Student: The target is a phage-associated protein of the BcepMu gp16 family, and its site mixes exposed hydrocarbon with arginines and a glutamate. How can a minibinder cover the greasy parts while accommodating the charges?

The target sequence is: MKIDNANHIHAALRAQGMSCRAWGIEHGYHPRTVLDCIKAFAPNMKRKPKRPLSRQIVADLSKTIGVDLLGEENE

The 75-residue starting binder is: MNLSKKGRKILKIFEDSVKEIYEDYRKEGKSFEEFERIMRGDFEYFKNKFKDDPELVRELFKVLEFYLKKYKALQ

Tutor: The structures and binding changes we discuss are all computed, not measured. The binder's first helix lies across target I25 and the G28 to H30 loop, reaching P31 and R32. Its second helix meets target G17 to S19, R21, A22, I25 and E26. We compare each variant with the parent, the best binder so far.

Student: Does the binder mutation K6->D sacrifice binding strength?

Tutor: Yes, predicted strength drops, so K6 stays. This first-helix lysine only grazes target E26, and the variant has no reliable placement. Aspartate may replace a weak attraction with repulsion.

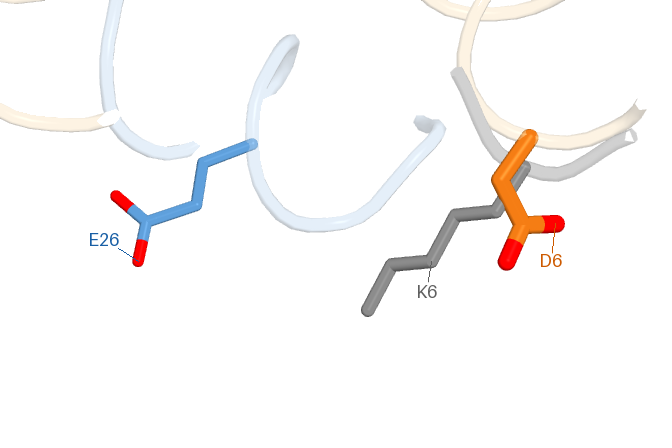
K6->D is shown near target E26, with the old side chain gray, the new one orange and target residues blue. In every panel, a dashed line is a polar contact in that particular model; the discussion ignores those that don't recur across predictions.

Student: Should I expect I13->L with I38->A to leave binding intact, or change it?

Tutor: Expect a large change for the better, making this the parent. Leucine covers the same target residues as isoleucine: I25, G28, Y29 and H30. Position 38, on the second helix, skims target R21 either way. Binder E20 gains a hydrogen bond to target H30, and binder M39 now meets target R21. Leucine may fit the loop better, but this pair cannot apportion credit.

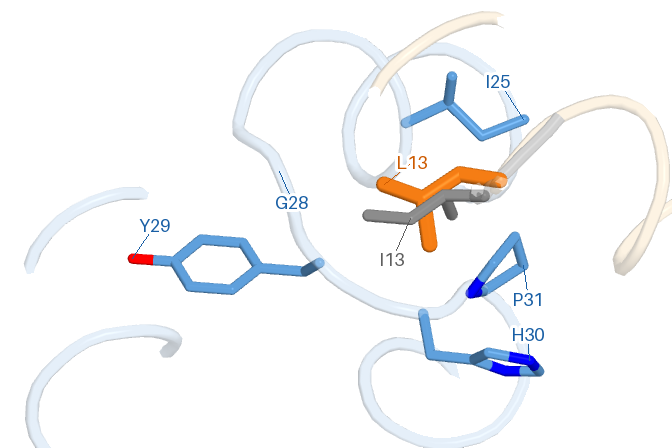
I13->L is shown against target I25 and G28 to P31.

Student: Would the I21->T variant bind less well than the parent?

Tutor: Yes, far less well in the prediction. Binder I21, on the first helix, rests against target R21; with threonine, the complex is uncertain. This parent may depend on that nonpolar contact with the arginine's stem.

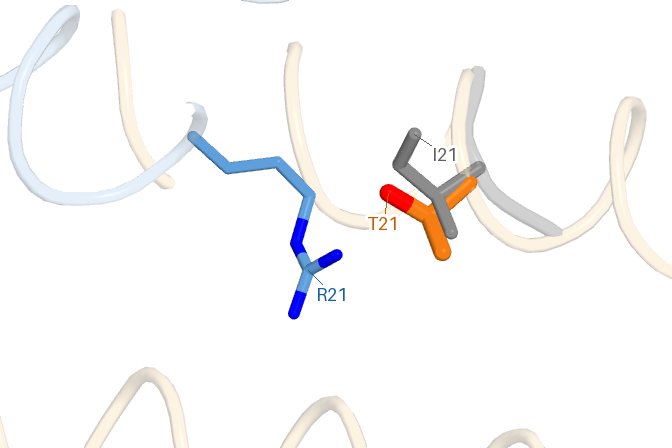
I21->T is overlaid on the parent's pose beside target R21.

Student: True or false: I10->A with D42->N would favor binding.

Tutor: False; the pair is predicted to disfavor it heavily. Binder I10 touches target I25, while D42, on the binder's second helix, hydrogen-bonds to target S19 and forms a salt bridge with R21. The variant cannot be placed reliably. Alanine removes hydrocarbon and asparagine removes charge, and either could be responsible.

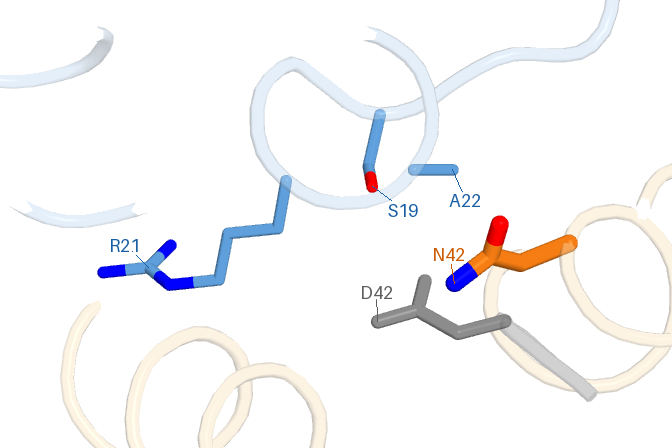
D42->N is shown with target S19, R21 and A22.

Student: Does M39->I cost any binding strength?

Tutor: No, predicted strength is about the same, and the parent keeps M39. This second-helix methionine leans on target R21, whereas isoleucine makes no lasting target contact, so that contact seems dispensable.

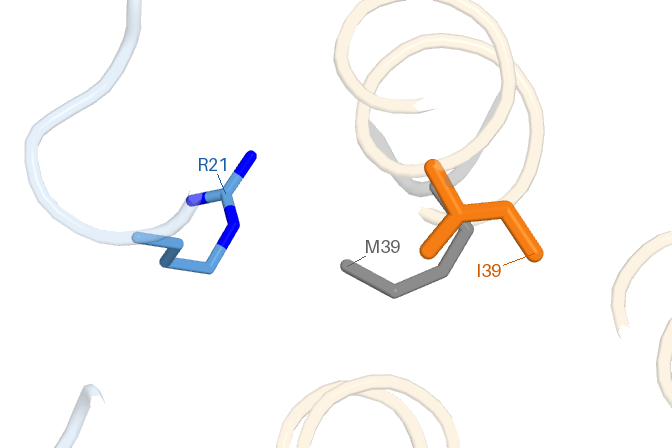
M39->I is shown near target R21.

Student: Should I expect E20->Q with D42->P to change binding?

Tutor: Yes, much for the worse, as modelled. In the parent, E20 hydrogen-bonds to target H30 and lies against H30 and R32, while binder D42 holds target S19 and R21. No dependable arrangement emerges for the variant. Proline cannot replace those aspartate bonds and may distort the helix, though its effect is not separated from glutamine's.

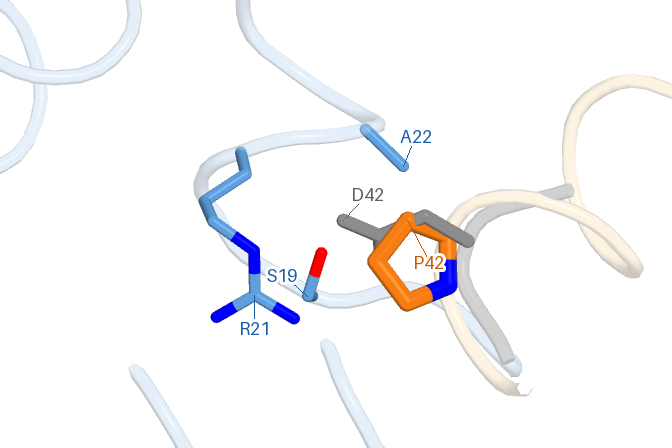
D42->P is overlaid on the parent's pose by target S19, R21 and A22.

Student: Would the K9->R variant bind less well?

Tutor: No, it is predicted to bind about as well, so K9 remains. This first-helix lysine touches target G28. Arginine hydrogen-bonds to that glycine's backbone, and binder E20 gains a salt bridge with target R32. Such bonds may only repay the cost of displacing water.

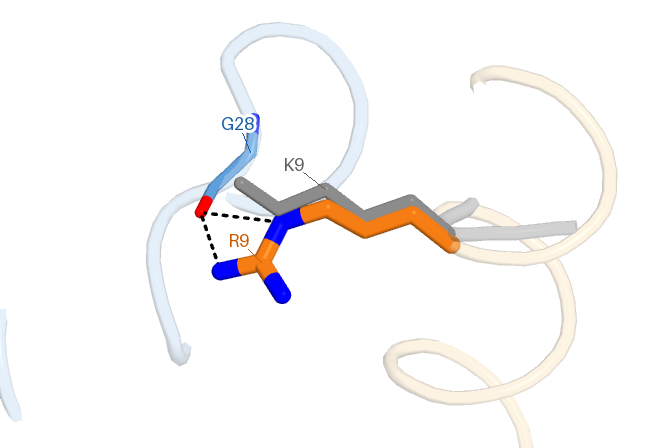
K9->R is shown beside target G28.

Student: True or false: F14->R would favor binding.

Tutor: False; computed binding is far weaker. Binder F14 sets its ring against target I25 from the first helix, and the variant finds no convincing fit. A charged group probably makes a poor cover for that hydrocarbon.

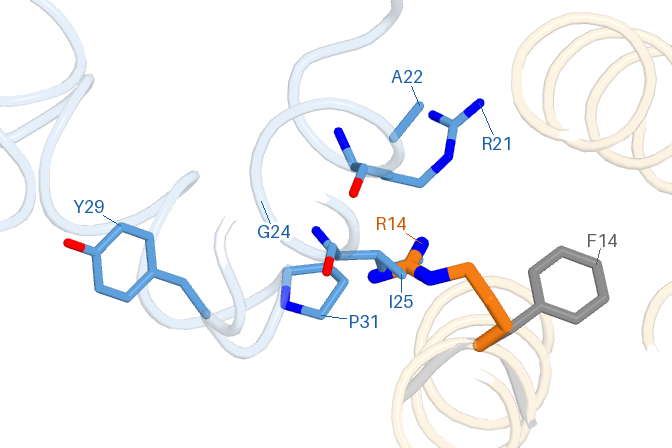
F14->R is overlaid on the parent's pose near target I25 and its neighbors.

Student: Does L13->S sacrifice binding strength?

Tutor: Yes, a great deal, by prediction. Binder L13 spans target I25 and the G28 to H30 loop; with serine, the binding mode is unclear. Serine is probably too small and polar to cover this surface.

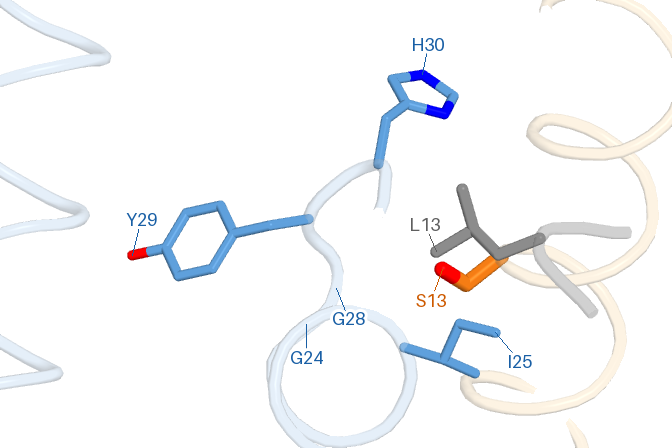
L13->S is shown with target I25, G28, Y29 and H30.

Student: Would A38->R with Y45->V leave binding intact, or change it?

Tutor: The predicted change is greatly for the worse. Binder A38 hardly reaches target R21, but binder Y45 stretches from the second helix over target G17, M18 and A22 and hydrogen-bonds to E26. The variant's position is unresolved. Valine lacks that reach and hydroxyl, and the new arginine might repel target R21; either could matter.

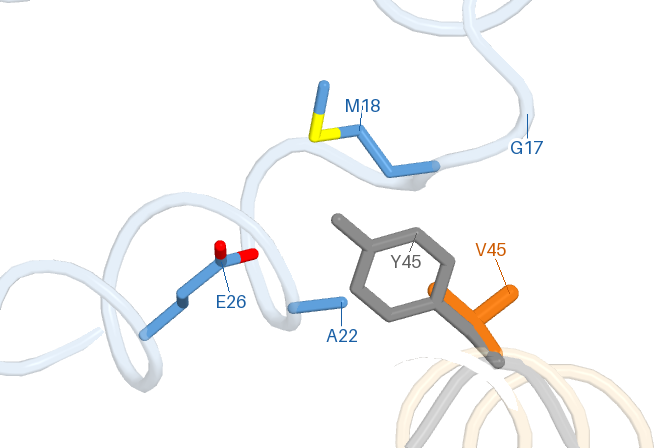
Y45->V is overlaid on the parent's pose by target G17, M18, A22 and E26.

Student: Would the variant with L13->M and F46->I bind less well?

Tutor: Yes, it is expected to bind far less well. Binder L13 covers target I25 and the loop, and binder F46, on the second helix, contacts target A22 and I25. Both replacements are hydrophobic, yet no trustworthy complex results. Shape presumably matters at one position or both.

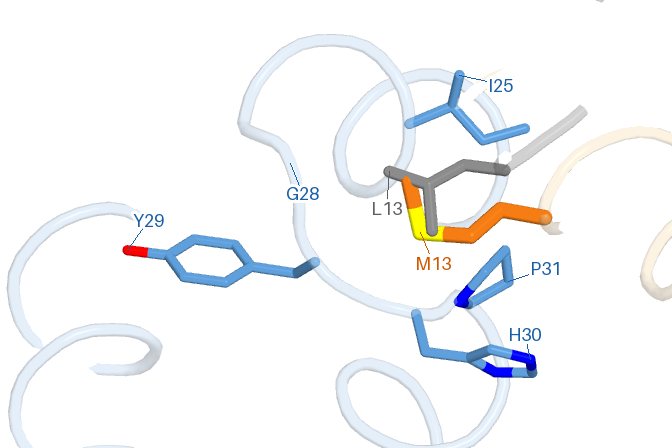
L13->M is shown against target I25 and G28 to P31.

Student: True or false: D42->E would favor binding.

Tutor: False; it strongly disfavors modelled binding. Glutamate keeps the hydrogen bond to target S19 but loses the salt bridge with R21. Binder F14 also loses target I25, and binder M39 loses target R21. The charge is unchanged, so the extra methylene probably misplaces the carboxylate and disturbs nearby packing.

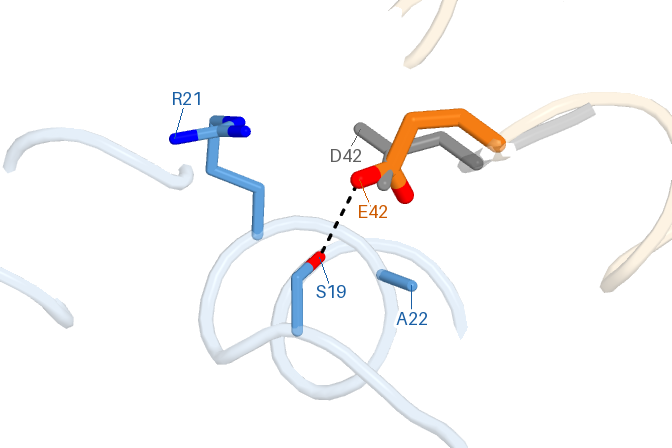
D42->E is shown with target S19, R21 and A22.

Student: Does L13->E give up binding strength?

Tutor: Yes, the predicted loss is large. Where leucine covers target I25 and the loop, glutamate yields no settled arrangement. Burying a carboxylate there is probably costly.

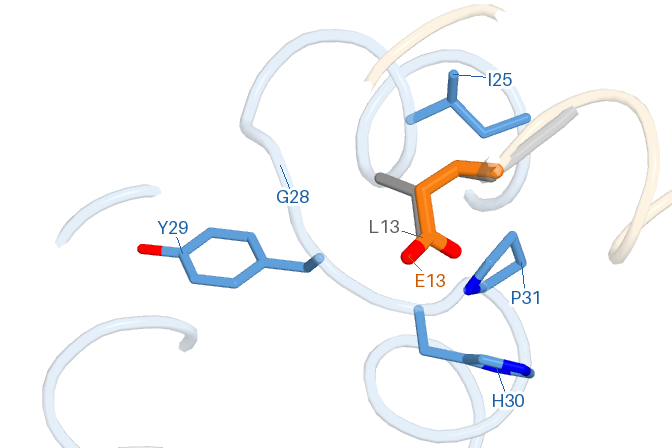
L13->E is shown beside target I25 and G28 to P31.

Student: Should I expect Y45->L to leave binding intact?

Tutor: No, expect it to become much worse. The variant cannot be positioned with confidence. Leucine probably cannot reproduce the ring's coverage of target G17, M18 and A22, and it has no hydroxyl for target E26.

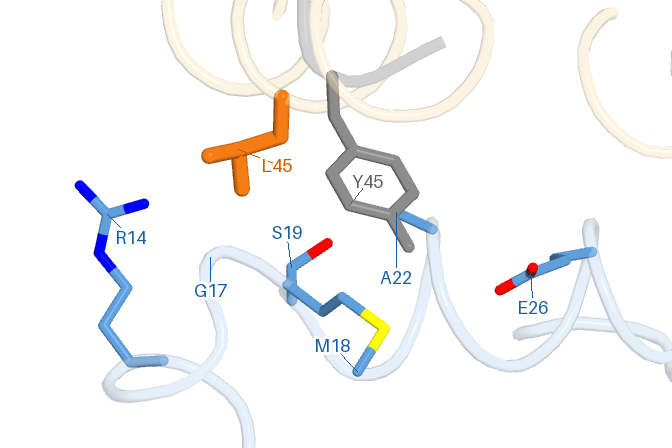
Y45->L is shown near target G17, M18, A22 and E26.

Student: Would the L13->F variant bind less well?

Tutor: Yes, far less well, as computed. Phenylalanine keeps target I25, Y29 and H30 but trades G28 for P31. The hydrogen bond to target H30 passes from binder E20 to binder D16. The bulkier ring seems to shift the fit along the loop.

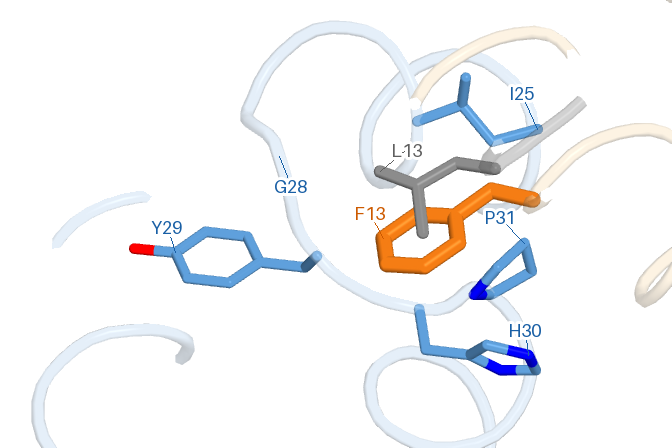
L13->F is shown against target I25 and G28 to P31.

Student: True or false: E20->M would favor binding.

Tutor: True, predicted binding improves, and this becomes the parent. Glutamate at this first-helix position touches target H30 and R32 and hydrogen-bonds to H30. Methionine instead lies along target P31 and R32. Its flexible, nonpolar chain may suit the proline ring and arginine stem, with no charge to strip of water.

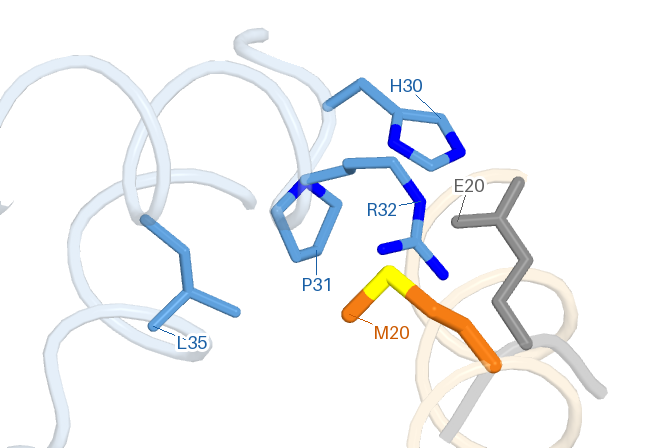
E20->M is shown with target H30, P31, R32 and L35.

Student: Does L13->I sacrifice strength in this parent?

Tutor: Yes, predicted strength falls sharply. Both isomers touch target I25, G28, Y29 and H30, so those contacts alone do not explain it. Binder I10 loses target I25, while binder F46 gains target E26. Branching next to the backbone may alter how the helix sits. This also suggests that leucine contributes to the earlier paired gain.

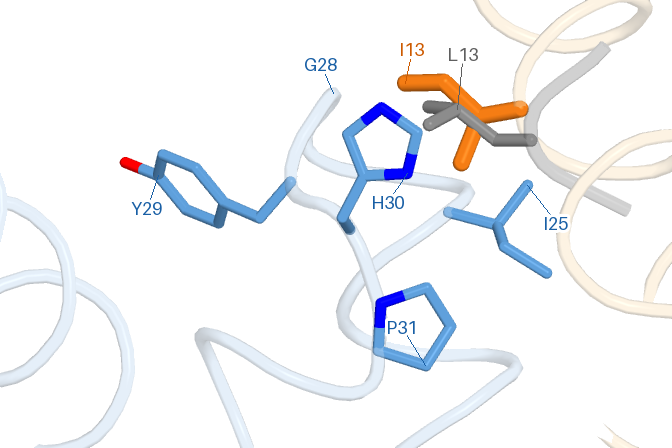
L13->I is shown near target I25 and G28 to P31.

Student: Should I expect I21->T, now alongside M20, to leave binding intact or change it?

Tutor: It changes predicted binding for the better, and the variant becomes the parent. Isoleucine rests on target R21, whereas threonine scarcely reaches it. The same mutation is very damaging with binder E20, the only difference between the two backgrounds. Perhaps methionine supplies packing that makes isoleucine unnecessary, but the contacts do not explain the gain.

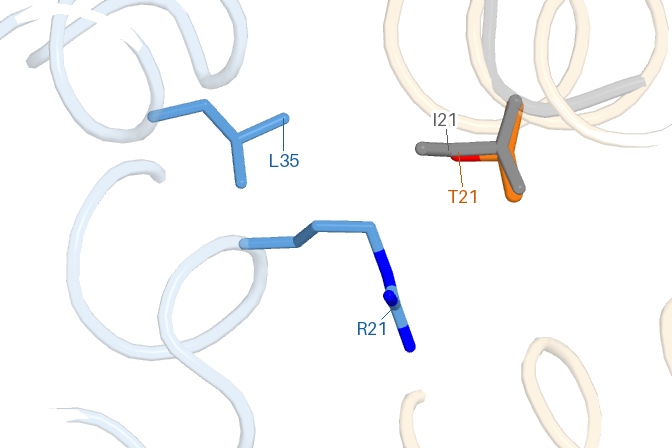
I21->T is shown with target R21 and L35.

Student: Would the S17->W variant bind less well?

Tutor: Yes, far less well by prediction. Binder S17, on the first helix, sits close against target P31, and the variant has no credible placement. Tryptophan is probably too large for the gap.

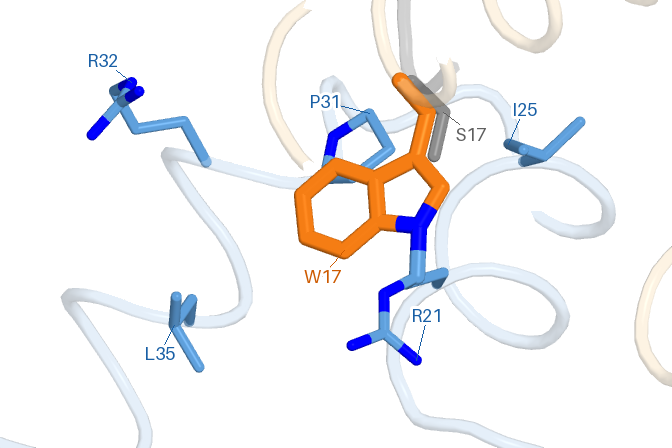
S17->W is shown among target R21, I25, P31, R32 and L35.

Student: Which design comes out best overall?

Tutor: The one carrying I13->L, E20->M, I21->T and I38->A. It is predicted to bind far better than the start, with a confidently modelled interface.

Its sequence is: MNLSKKGRKILKLFEDSVKMTYEDYRKEGKSFEEFERAMRGDFEYFKNKFKDDPELVRELFKVLEFYLKKYKALQ

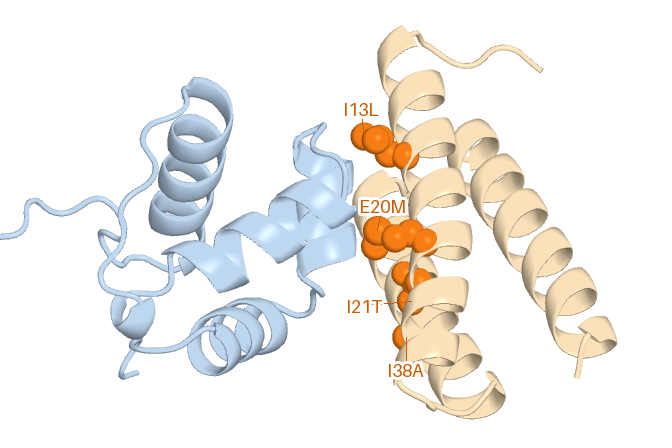
The final complex shows the target in pale blue and the binder in pale orange, with side chains that differ from the start as orange spheres.

Student: So what does this target want from a binder?

Tutor: The predictions favor closely fitted hydrocarbon over target I25 and the adjoining loop, supplied by binder I10, L13, F14 and F46. At position 13, leucine beats its isomer as well as serine, glutamate and phenylalanine. Near target P31, they favor the binder's small S17 and nonpolar M20, with T21 helping alongside M20 but not E20.

Around that center, they favor binder D42 for its short reach to target S19 and R21, and binder Y45 for its ring and its hydrogen bond to target E26. Binder D24 and K49 form salt bridges with target R32 and E26, respectively, though no variant tests them. Binder positions 9 and 39 tolerate the conservative swaps tried. The predictions argue against aspartate at 6, arginine at 14, tryptophan at 17, a longer acid at 42 and leucine at 45, and against assuming that a mutation behaves alike in every parent.